# Shaping an antibody Fv against a DRTGG domain

Target, a DRTGG domain-containing protein from Eubacteriales: MTNLELEGLGFVPAGPVPEHEVTGGFCCDLLSWAMSRCTEGKVWFTVMGNINTVAVASLADAAAVVLCQEATWMPDALERAAQQGVALFTTDLPAYEAALVLARRLGQL

Starting antibody Fv: VH: QVQLLQSGAELVRPGASVTLSCKASGYTSTDFEFHWVKQTPVRGLDWIGAFETYSGGTASNQKVKGRAILTADKSSSTAYMELRSLTSEDSAVYYCTRWDAFEGFHVWGTGTTVTVSS VL: DVLMTQTPLSLPVSLGGQASISCRSSQSGDEDVSNRVLEWYLQKPGQSPKLLIYKASNRFSGVPDRFSGSGSGTDFTLKISRVETEDLGVYYCFQRAGDPHTFGGGTKLEIK

Predicted complex (target, then binder):
Amino acid sequence: MTNLELEGLGFVPAGPVPEHEVTGGFCCDLLSWAMSRCTEGKVWFTVMGNINTVAVASLADAAAVVLCQEATWMPDALERAAQQGVALFTTDLPAYEAALVLARRLGQL
Amino acid sequence: QVQLLQSGAELVRPGASVTLSCKASGYTSTDFEFHWVKQTPVRGLDWIGAFETYSGGTASNQKVKGRAILTADKSSSTAYMELRSLTSEDSAVYYCTRWDAFEGFHVWGTGTTVTVSS
Amino acid sequence: DVLMTQTPLSLPVSLGGQASISCRSSQSGDEDVSNRVLEWYLQKPGQSPKLLIYKASNRFSGVPDRFSGSGSGTDFTLKISRVETEDLGVYYCFQRAGDPHTFGGGTKLEIK
């Protein structure tokens, strides 16, 4: 699947969605750990909606970042994502529940 | 202009605790993962730990795990590091720095000298 | 811990000369990850460290083009052409992939 299908799963786009293949999910709420543990094609579920989240996703070549629990993207994060080609989404779901939605779609359950 | 202003020098006894502060100025509210770095003449620069203000997430070097408590106050844009159970090996200059995923540590505080002596 | 080995520890050079500083990582990980988290810092006497190079080879804003970073994987090099008095200090390599993050031991650049 690609990240273009994430809206169909209930994840709301927060800007342009450059197409990327999805290889799995990733949950992390510490940027310095995500830097070495997020890998190509991951959909990253987090509550950290800042410019450095976008930078980590760009460097790791993540397929998307999904901001969970009604957290909001900061304006400079949205601008950086457009510049770096990082797909951003939001959800009202907690990270675990959002990750299960993706995992079910990927046949990982 | 982005600056990190650190608290003044500390002279403390072995076994005591110290709390160092690092105030950010010139920042927007979007750059709040603070890191701490120790410097001694012998070992040079050593990474101590980090605190992420959005999540409250934290990590620390195993050398100081359990003794270093990293926090921040978002309303004053100030990061804190408390070091407990001090020994002479904790005598050092301690820097705070802002973590940037792309460009690493491009903003540093001025450093705080801690001297542990009986 | 990932060990970052810098050589030499002390580097005397003539003004206008060239300097080369080596940094070797003990971790043989994914090259793309290693390169994107490898940085070089300069600490001038009495100052805080300053970023020179990020992602192994990218100069930070305002850093002169006489500084160049190269290498990949486990072996990285900082080169300085036409050394000036403003370049004196201690150079550190740094990696942000491991837990903990680690600095090299430093290389002191001096005028002979």

Binder residues carry H: for the heavy chain or L: for the light chain, and target residues have no prefix. Numbering runs sequentially along each chain and follows no antibody scheme. Nothing here was made or tested: all structures and binding effects are computed.

The site comprises the target's D29–L30 loop, the helix beginning at L31, the V47–M48 loop and a helical stretch from I51 to A60. The heavy chain covers most of it, while CDR-L1 reaches M35 and L59. Each trial changes the best design so far, called the incumbent.

## Trial 1

H:Y54->K is evaluated for its effect on binding, and the prediction is favorable. In CDR-H2, the tyrosine lies against M48 and N50. Lysine keeps only the M48 contact, which H:S55 now loses. A flexible chain may fit here more easily than a ring, but the contacts alone do not explain the gain. H:K54 is carried forward.

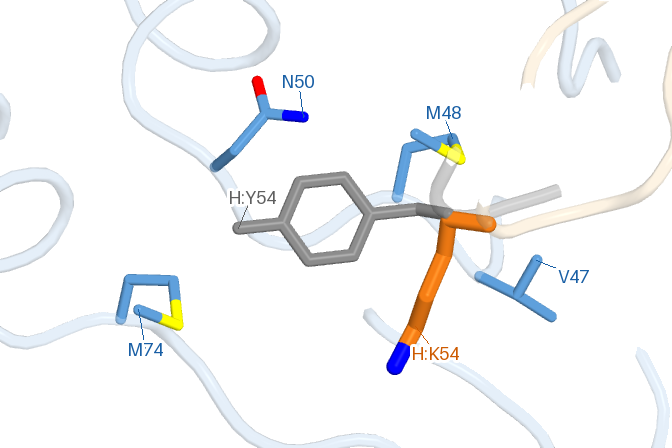
H:Y54->K beside V47, M48, N50 and M74, with the old side chain gray, the new one orange and target residues blue. Dashes in these pictures mark polar contacts in a single prediction; a bond that most other predictions lack is treated as absent in the text.

## Trial 2

For binding to the target, H:E33->K/H:D100->L is predicted to be severely detrimental. H:E33, in CDR-H1, rests against L30 and S32 and hydrogen-bonds to the L31 and S32 backbone and the S32 side chain. H:D100, in CDR-H3, only grazes N52. The variant cannot be placed reliably on the target. A helix's first turn exposes backbone NH groups that suit a carboxylate, so lysine is the likelier culprit, although the pair leaves this unproven.

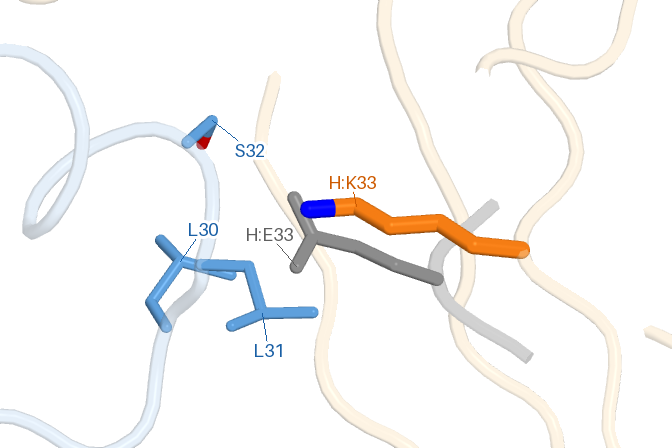
H:E33->K beside L30, L31 and S32.

## Trial 3

The H:E33->F/L:A97->W mutant is expected to bind far less avidly than the incumbent. Again, no dependable binding arrangement emerges. Phenylalanine cannot reproduce the glutamate's hydrogen bonds, and tryptophan adds bulk in CDR-L3, where alanine just brushes S36 and R37. Either change could be responsible.

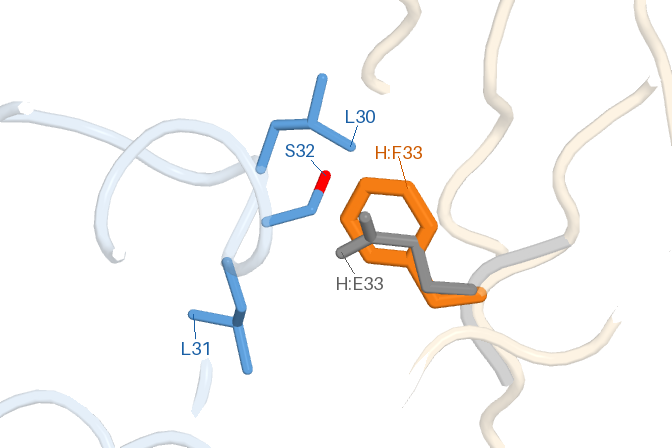
H:E33->F near L30, L31 and S32, with the variant overlaid on the earlier design's pose.

## Trial 4

H:S55->I/H:G57->A, applied to this binder, yields a predicted tighter binder. Both positions lie in CDR-H2. Isoleucine gives up serine's hydrogen bond to the D29 backbone, but still touches D29 and reaches V47. Alanine's methyl group settles against L30, which glycine hardly meets, and H:K54 gains a hydrogen bond to the V47 backbone. Added nonpolar contact may account for the improvement. Both changes enter the incumbent.

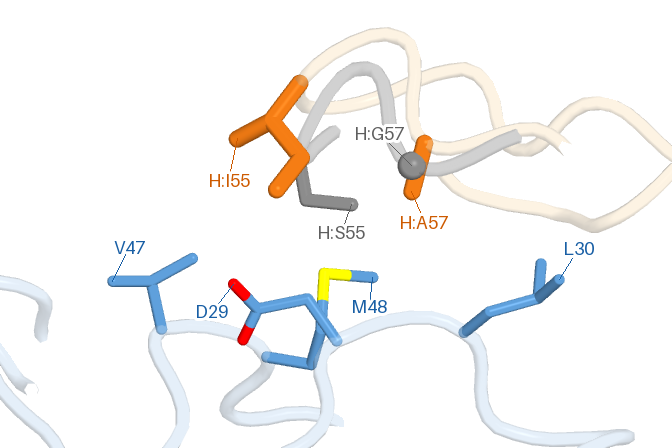
H:S55->I/H:G57->A with D29, L30, V47 and M48.

## Trial 5

In silico, the L:N35->K variant's affinity is on par with the incumbent's. Neither residue makes lasting contact with the target from this CDR-L1 position, so the added charge has no evident partner. Elsewhere, H:A101 stops packing against N52. The asparagine stays.

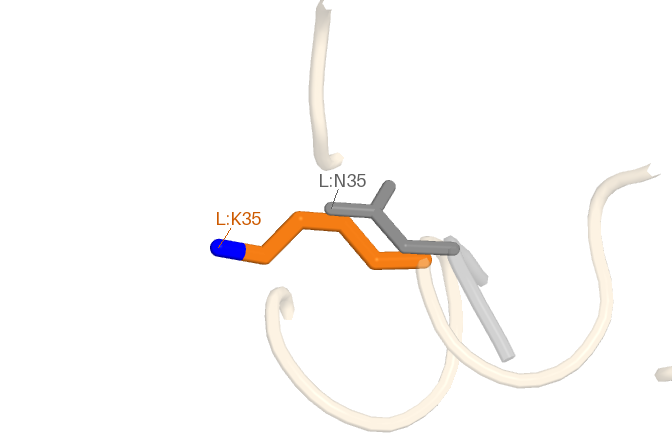
L:N35->K, with no target residue close enough to be drawn.

## Trial 6

The computed call on L:V37->F is strongly unfavorable. This CDR-L1 valine sits against M35 and S36, whereas phenylalanine touches M35 and L59. Its neighbors suffer: L:V33 leaves S36, and L:R36 loses both its packing on M35 and its hydrogen bond to that residue's backbone. The larger ring probably displaces the loop, costing more than it adds.

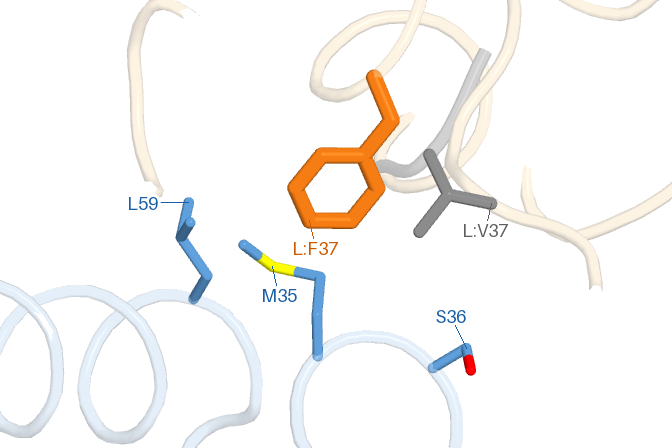
L:V37->F among M35, S36 and L59.

## Trial 7

L:R36->L is modelled as detrimental to binding. The CDR-L1 arginine hydrogen-bonds to the M35 backbone and stretches across M35, L59 and A60. Leucine retains only L59. L:V33 and L:V37 also lose S36, and L:K55 loses L59. Even beside hydrophobic residues, arginine's combination of reach and hydrogen-bond donors appears more useful than a shorter nonpolar group.

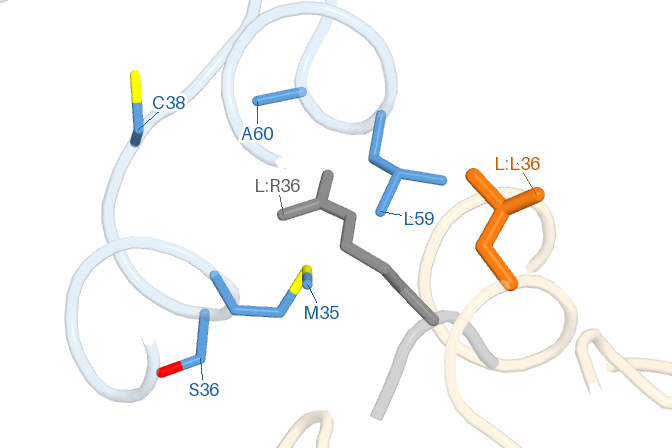
L:R36->L with M35, S36, C38, L59 and A60.

## Trial 8

By prediction, the H:D100->Y/L:D99->E mutant should bind less avidly than the incumbent. Tyrosine, like the aspartate it replaces, scarcely reaches N52. In CDR-L3, glutamate turns a glancing approach to W33 and R37 into packing on W33. H:A101 gains A55, but L:V37 loses S36 and L:R96 loses M35. Those losses may outweigh the gains, though neither change can be blamed individually.

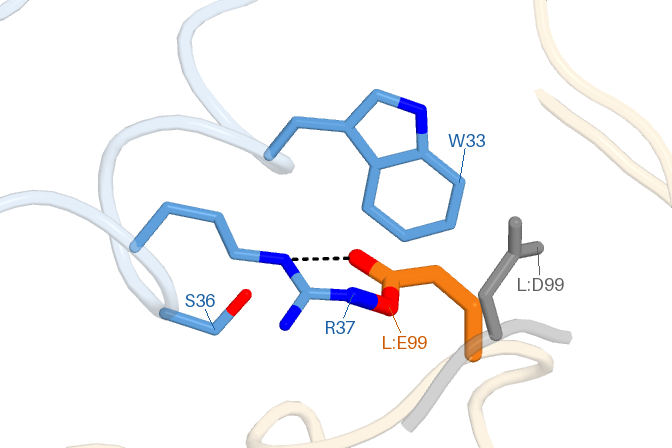
L:D99->E near W33, S36 and R37.

## Trial 9

H:E33->R/H:A101->G gives a binder computed to be much looser, with no trustworthy placement on the target. Arginine reverses the charge facing L31 and S32. In CDR-H3, H:A101 packs against N52 and hydrogen-bonds to it through its own backbone. Glycine could keep that bond, but lacks the methyl group and may loosen the loop. The two effects cannot be separated.

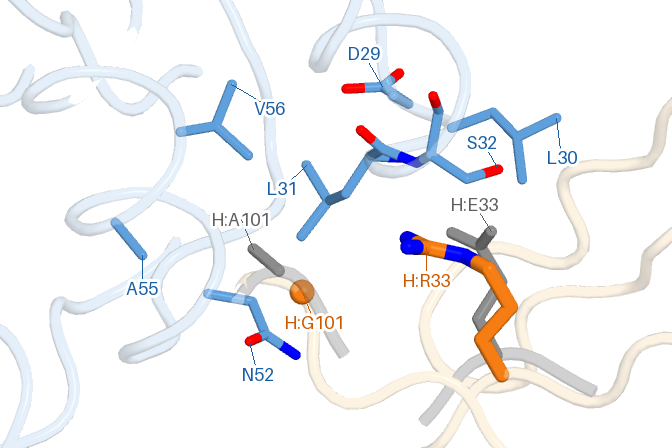
H:E33->R/H:A101->G overlaid on the earlier design's pose, with D29, L30, L31, S32, N52, A55 and V56.

## Trial 10

In silico, the H:E52->Y variant's affinity declines sharply relative to the incumbent's. The CDR-H2 glutamate lies against both L30 and M48, while tyrosine keeps only M48. H:K54 also loses M48, and L:R96 loses M35. A rigid ring may fit poorly between these target loops.

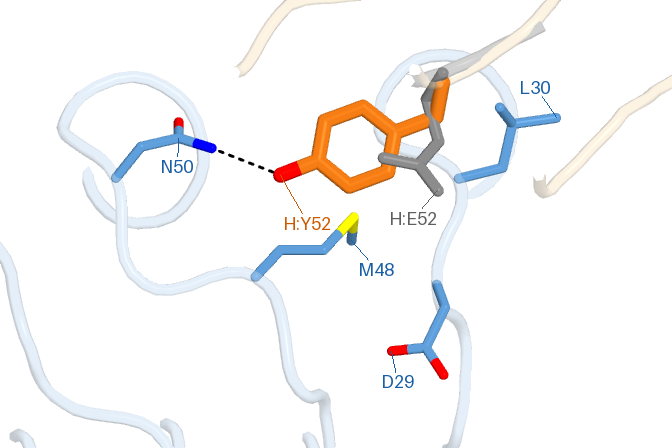
H:E52->Y with D29, L30, M48 and N50.

## Trial 11

H:E52->S is also evaluated, and the prediction is strongly unfavorable. Serine falls almost out of reach of L30 and M48, and H:I55 loses V47. Since both a larger and a smaller residue fare badly, glutamate's length and shape may matter. Both replacements also remove its charge, so an electrostatic role remains possible.

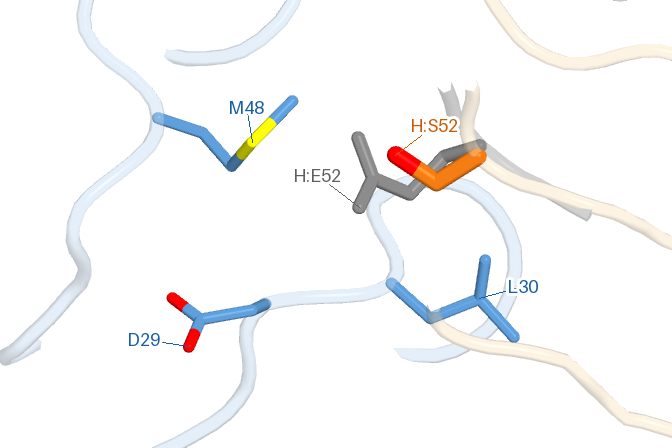
H:E52->S near D29, L30 and M48.

## Trial 12

For binding to the target, L:R96->G/L:H101->F is predicted to be beneficial. Both changes lie in CDR-L3. The arginine packs against M35 and bonds to S36 through its backbone, whereas glycine only skims S32 and S36. Phenylalanine lies against S32 and W33, which histidine hardly reaches. L:V37 loses S36. The gain could reflect better aromatic packing, removal of a bulky cation near the target's R37, or both. The pair is carried forward.

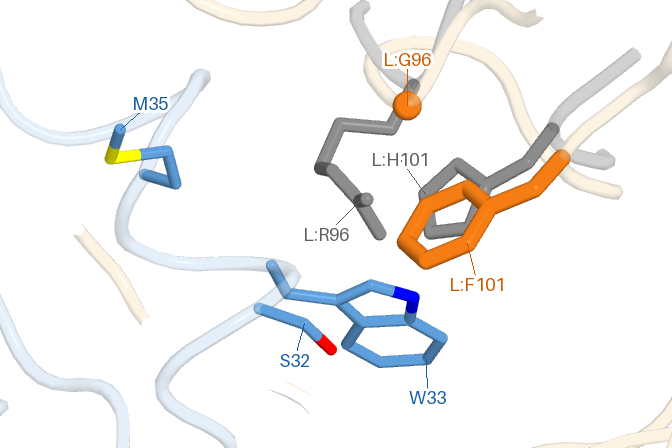
L:R96->G/L:H101->F beside S32, W33 and M35.

## Trial 13

The L:D99->N mutant is expected to bind about as well as the incumbent. Aspartate makes only marginal contact with R37, and the neutral asparagine rests against W33 instead. Neither the charge nor the new contact seems decisive, and the change is not kept.

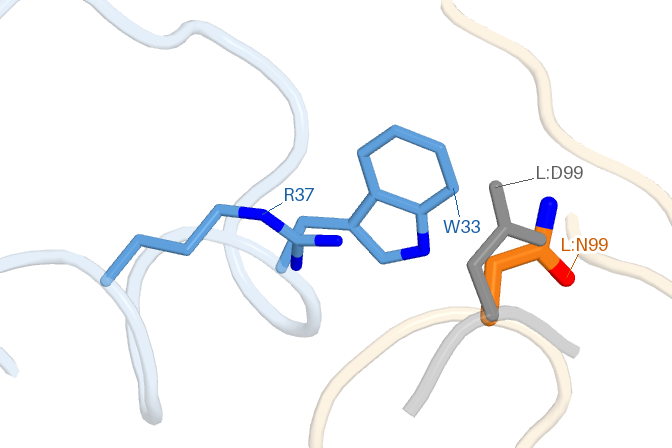
L:D99->N near W33 and R37.

## Trial 14

H:D31->S yields a binder modelled as roughly equivalent to the incumbent. This CDR-H1 position is peripheral: aspartate brushes N50, and serine brushes M48 and N50. A backbone hydrogen bond appears between L:A97 and S36 without evident benefit. The aspartate remains.

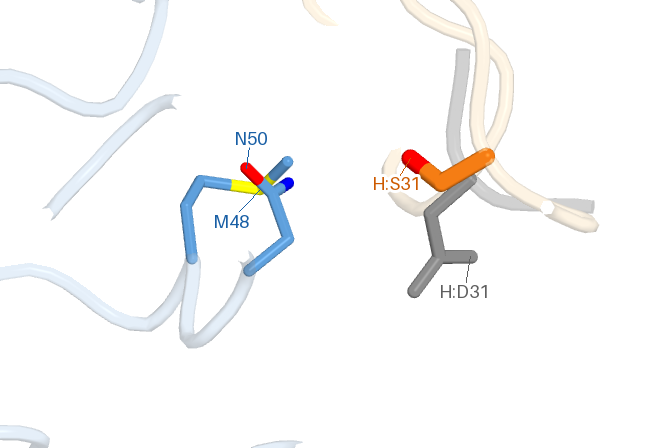
H:D31->S near M48 and N50.

## Trial 15

The L:F101->L variant's computed affinity is about level with the incumbent's. Leucine loses the ring's contacts with S32 and W33 and makes no stable ones of its own. Meanwhile, H:E52 picks up L30, and the L:A97 backbone bonds to S36. Either these compensate, or the ring's packing contributes little to the gain in trial 12. Phenylalanine is retained.

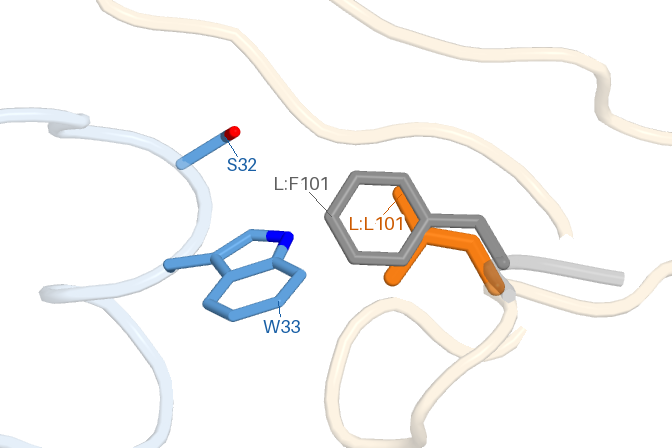
L:F101->L beside S32 and W33.

## Trial 16

The computed call on H:I55->S is favorable. Restoring serine gives up contact with V47 but recovers the hydrogen bond to the D29 backbone. H:A50 gains L30, H:A57 gains D29 and H:F102 gains I51. In exchange, H:K54 loses its bond to V47, H:W99 loses N52 and H:F102 loses L59.

A small hydrogen-bonding residue may let CDR-H2 sit closer to the D29–L30 loop. The result also suggests that H:A57 drove the gain in trial 4, although the light chain has changed since then. H:S55 joins the incumbent.

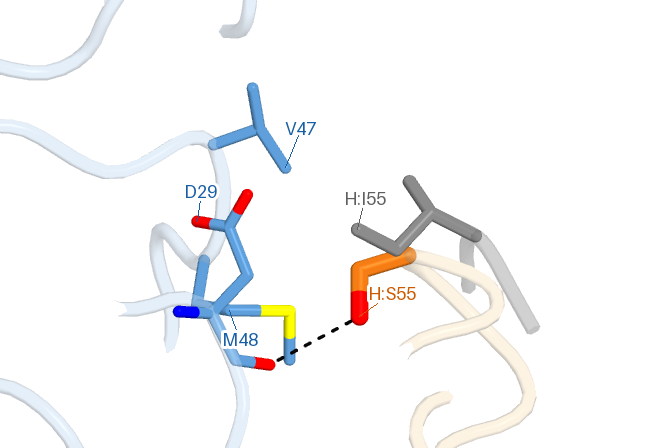
H:I55->S with D29, V47 and M48.

## Trial 17

For binding, H:A101->S is predicted to be neutral. Serine preserves alanine's packing and backbone hydrogen bond with N52, and adds a side-chain bond to it. L:D99 gains W33, while L:K55 loses L59. The new bond may only repay the cost of removing water from the hydroxyl. Alanine stays.

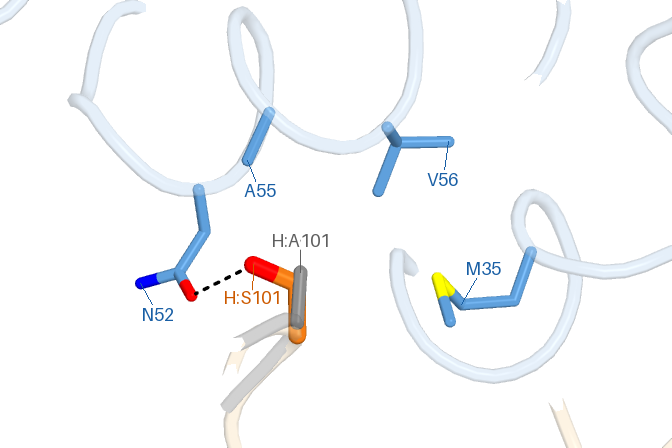
H:A101->S among M35, N52, A55 and V56.

## Trial 18

In the model, the H:E33->S mutant should bind far less avidly than the incumbent. Serine barely reaches L31 and makes none of the glutamate's hydrogen bonds. H:E52 gains L30 and L31, H:F102 trades I51 and N52 for L59, and H:A101 no longer packs against N52. This single change isolates the importance of H:E33. The likely requirement is a carboxylate that reaches the start of the helix, which also fits the lysine, phenylalanine and arginine variants.

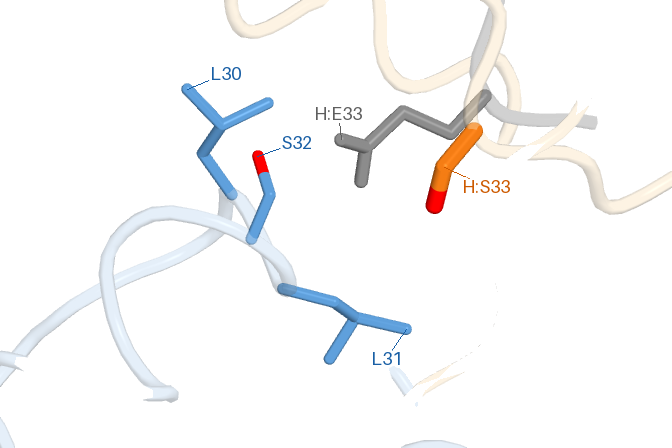
H:E33->S beside L30, L31 and S32.

## The resulting design

The best design overall comes from trial 16: VH: QVQLLQSGAELVRPGASVTLSCKASGYTSTDFEFHWVKQTPVRGLDWIGAFETKSGATASNQKVKGRAILTADKSSSTAYMELRSLTSEDSAVYYCTRWDAFEGFHVWGTGTTVTVSS VL: DVLMTQTPLSLPVSLGGQASISCRSSQSGDEDVSNRVLEWYLQKPGQSPKLLIYKASNRFSGVPDRFSGSGSGTDFTLKISRVETEDLGVYYCFQGAGDPFTFGGGTKLEIK

It differs from the start by H:Y54->K/H:G57->A/L:R96->G/L:H101->F. It is predicted to bind far better than the starting Fv, and its interface is modelled with confidence.

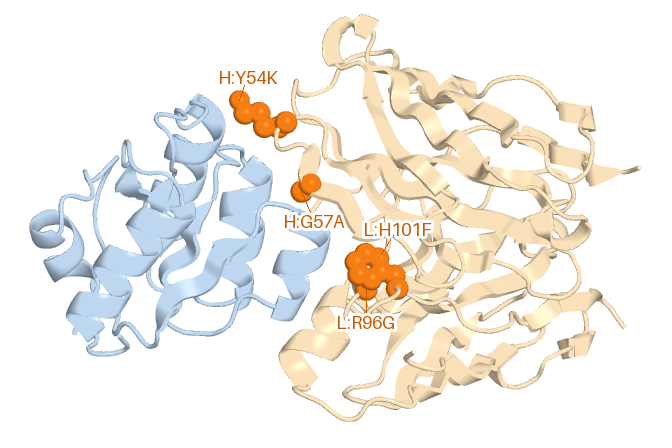
The final complex, with the target pale blue, the binder pale orange and side chains that differ from the start shown as orange spheres.

## What this target wants from a binder

Above all, the predictions favor glutamate at H:33, hydrogen-bonded to L31 and S32. In CDR-H2, they favor H:E52 and the flexible H:K54 against M48, the small polar H:S55 at the D29 backbone, and probably a methyl group at H:57 against L30.

Around M35, they favor the long hydrogen-bond donor L:R36 and the compact L:V37. L:G96 and L:F101 help as a pair, although leucine serves about as well at L:101. In CDR-H3, either alanine or serine suits H:101 beside N52. H:W99 covers L31, S32 and M35, and H:F102 covers I51, N52, A55 and R80, but neither ring was varied.

The predictions argue against replacing either glutamate, putting a bulky ring at L:37 or shortening L:R36 to leucine. The single changes tried at H:31, L:35 and L:99 make little difference, and an extra contact is a poor bargain when it comes at the expense of established ones.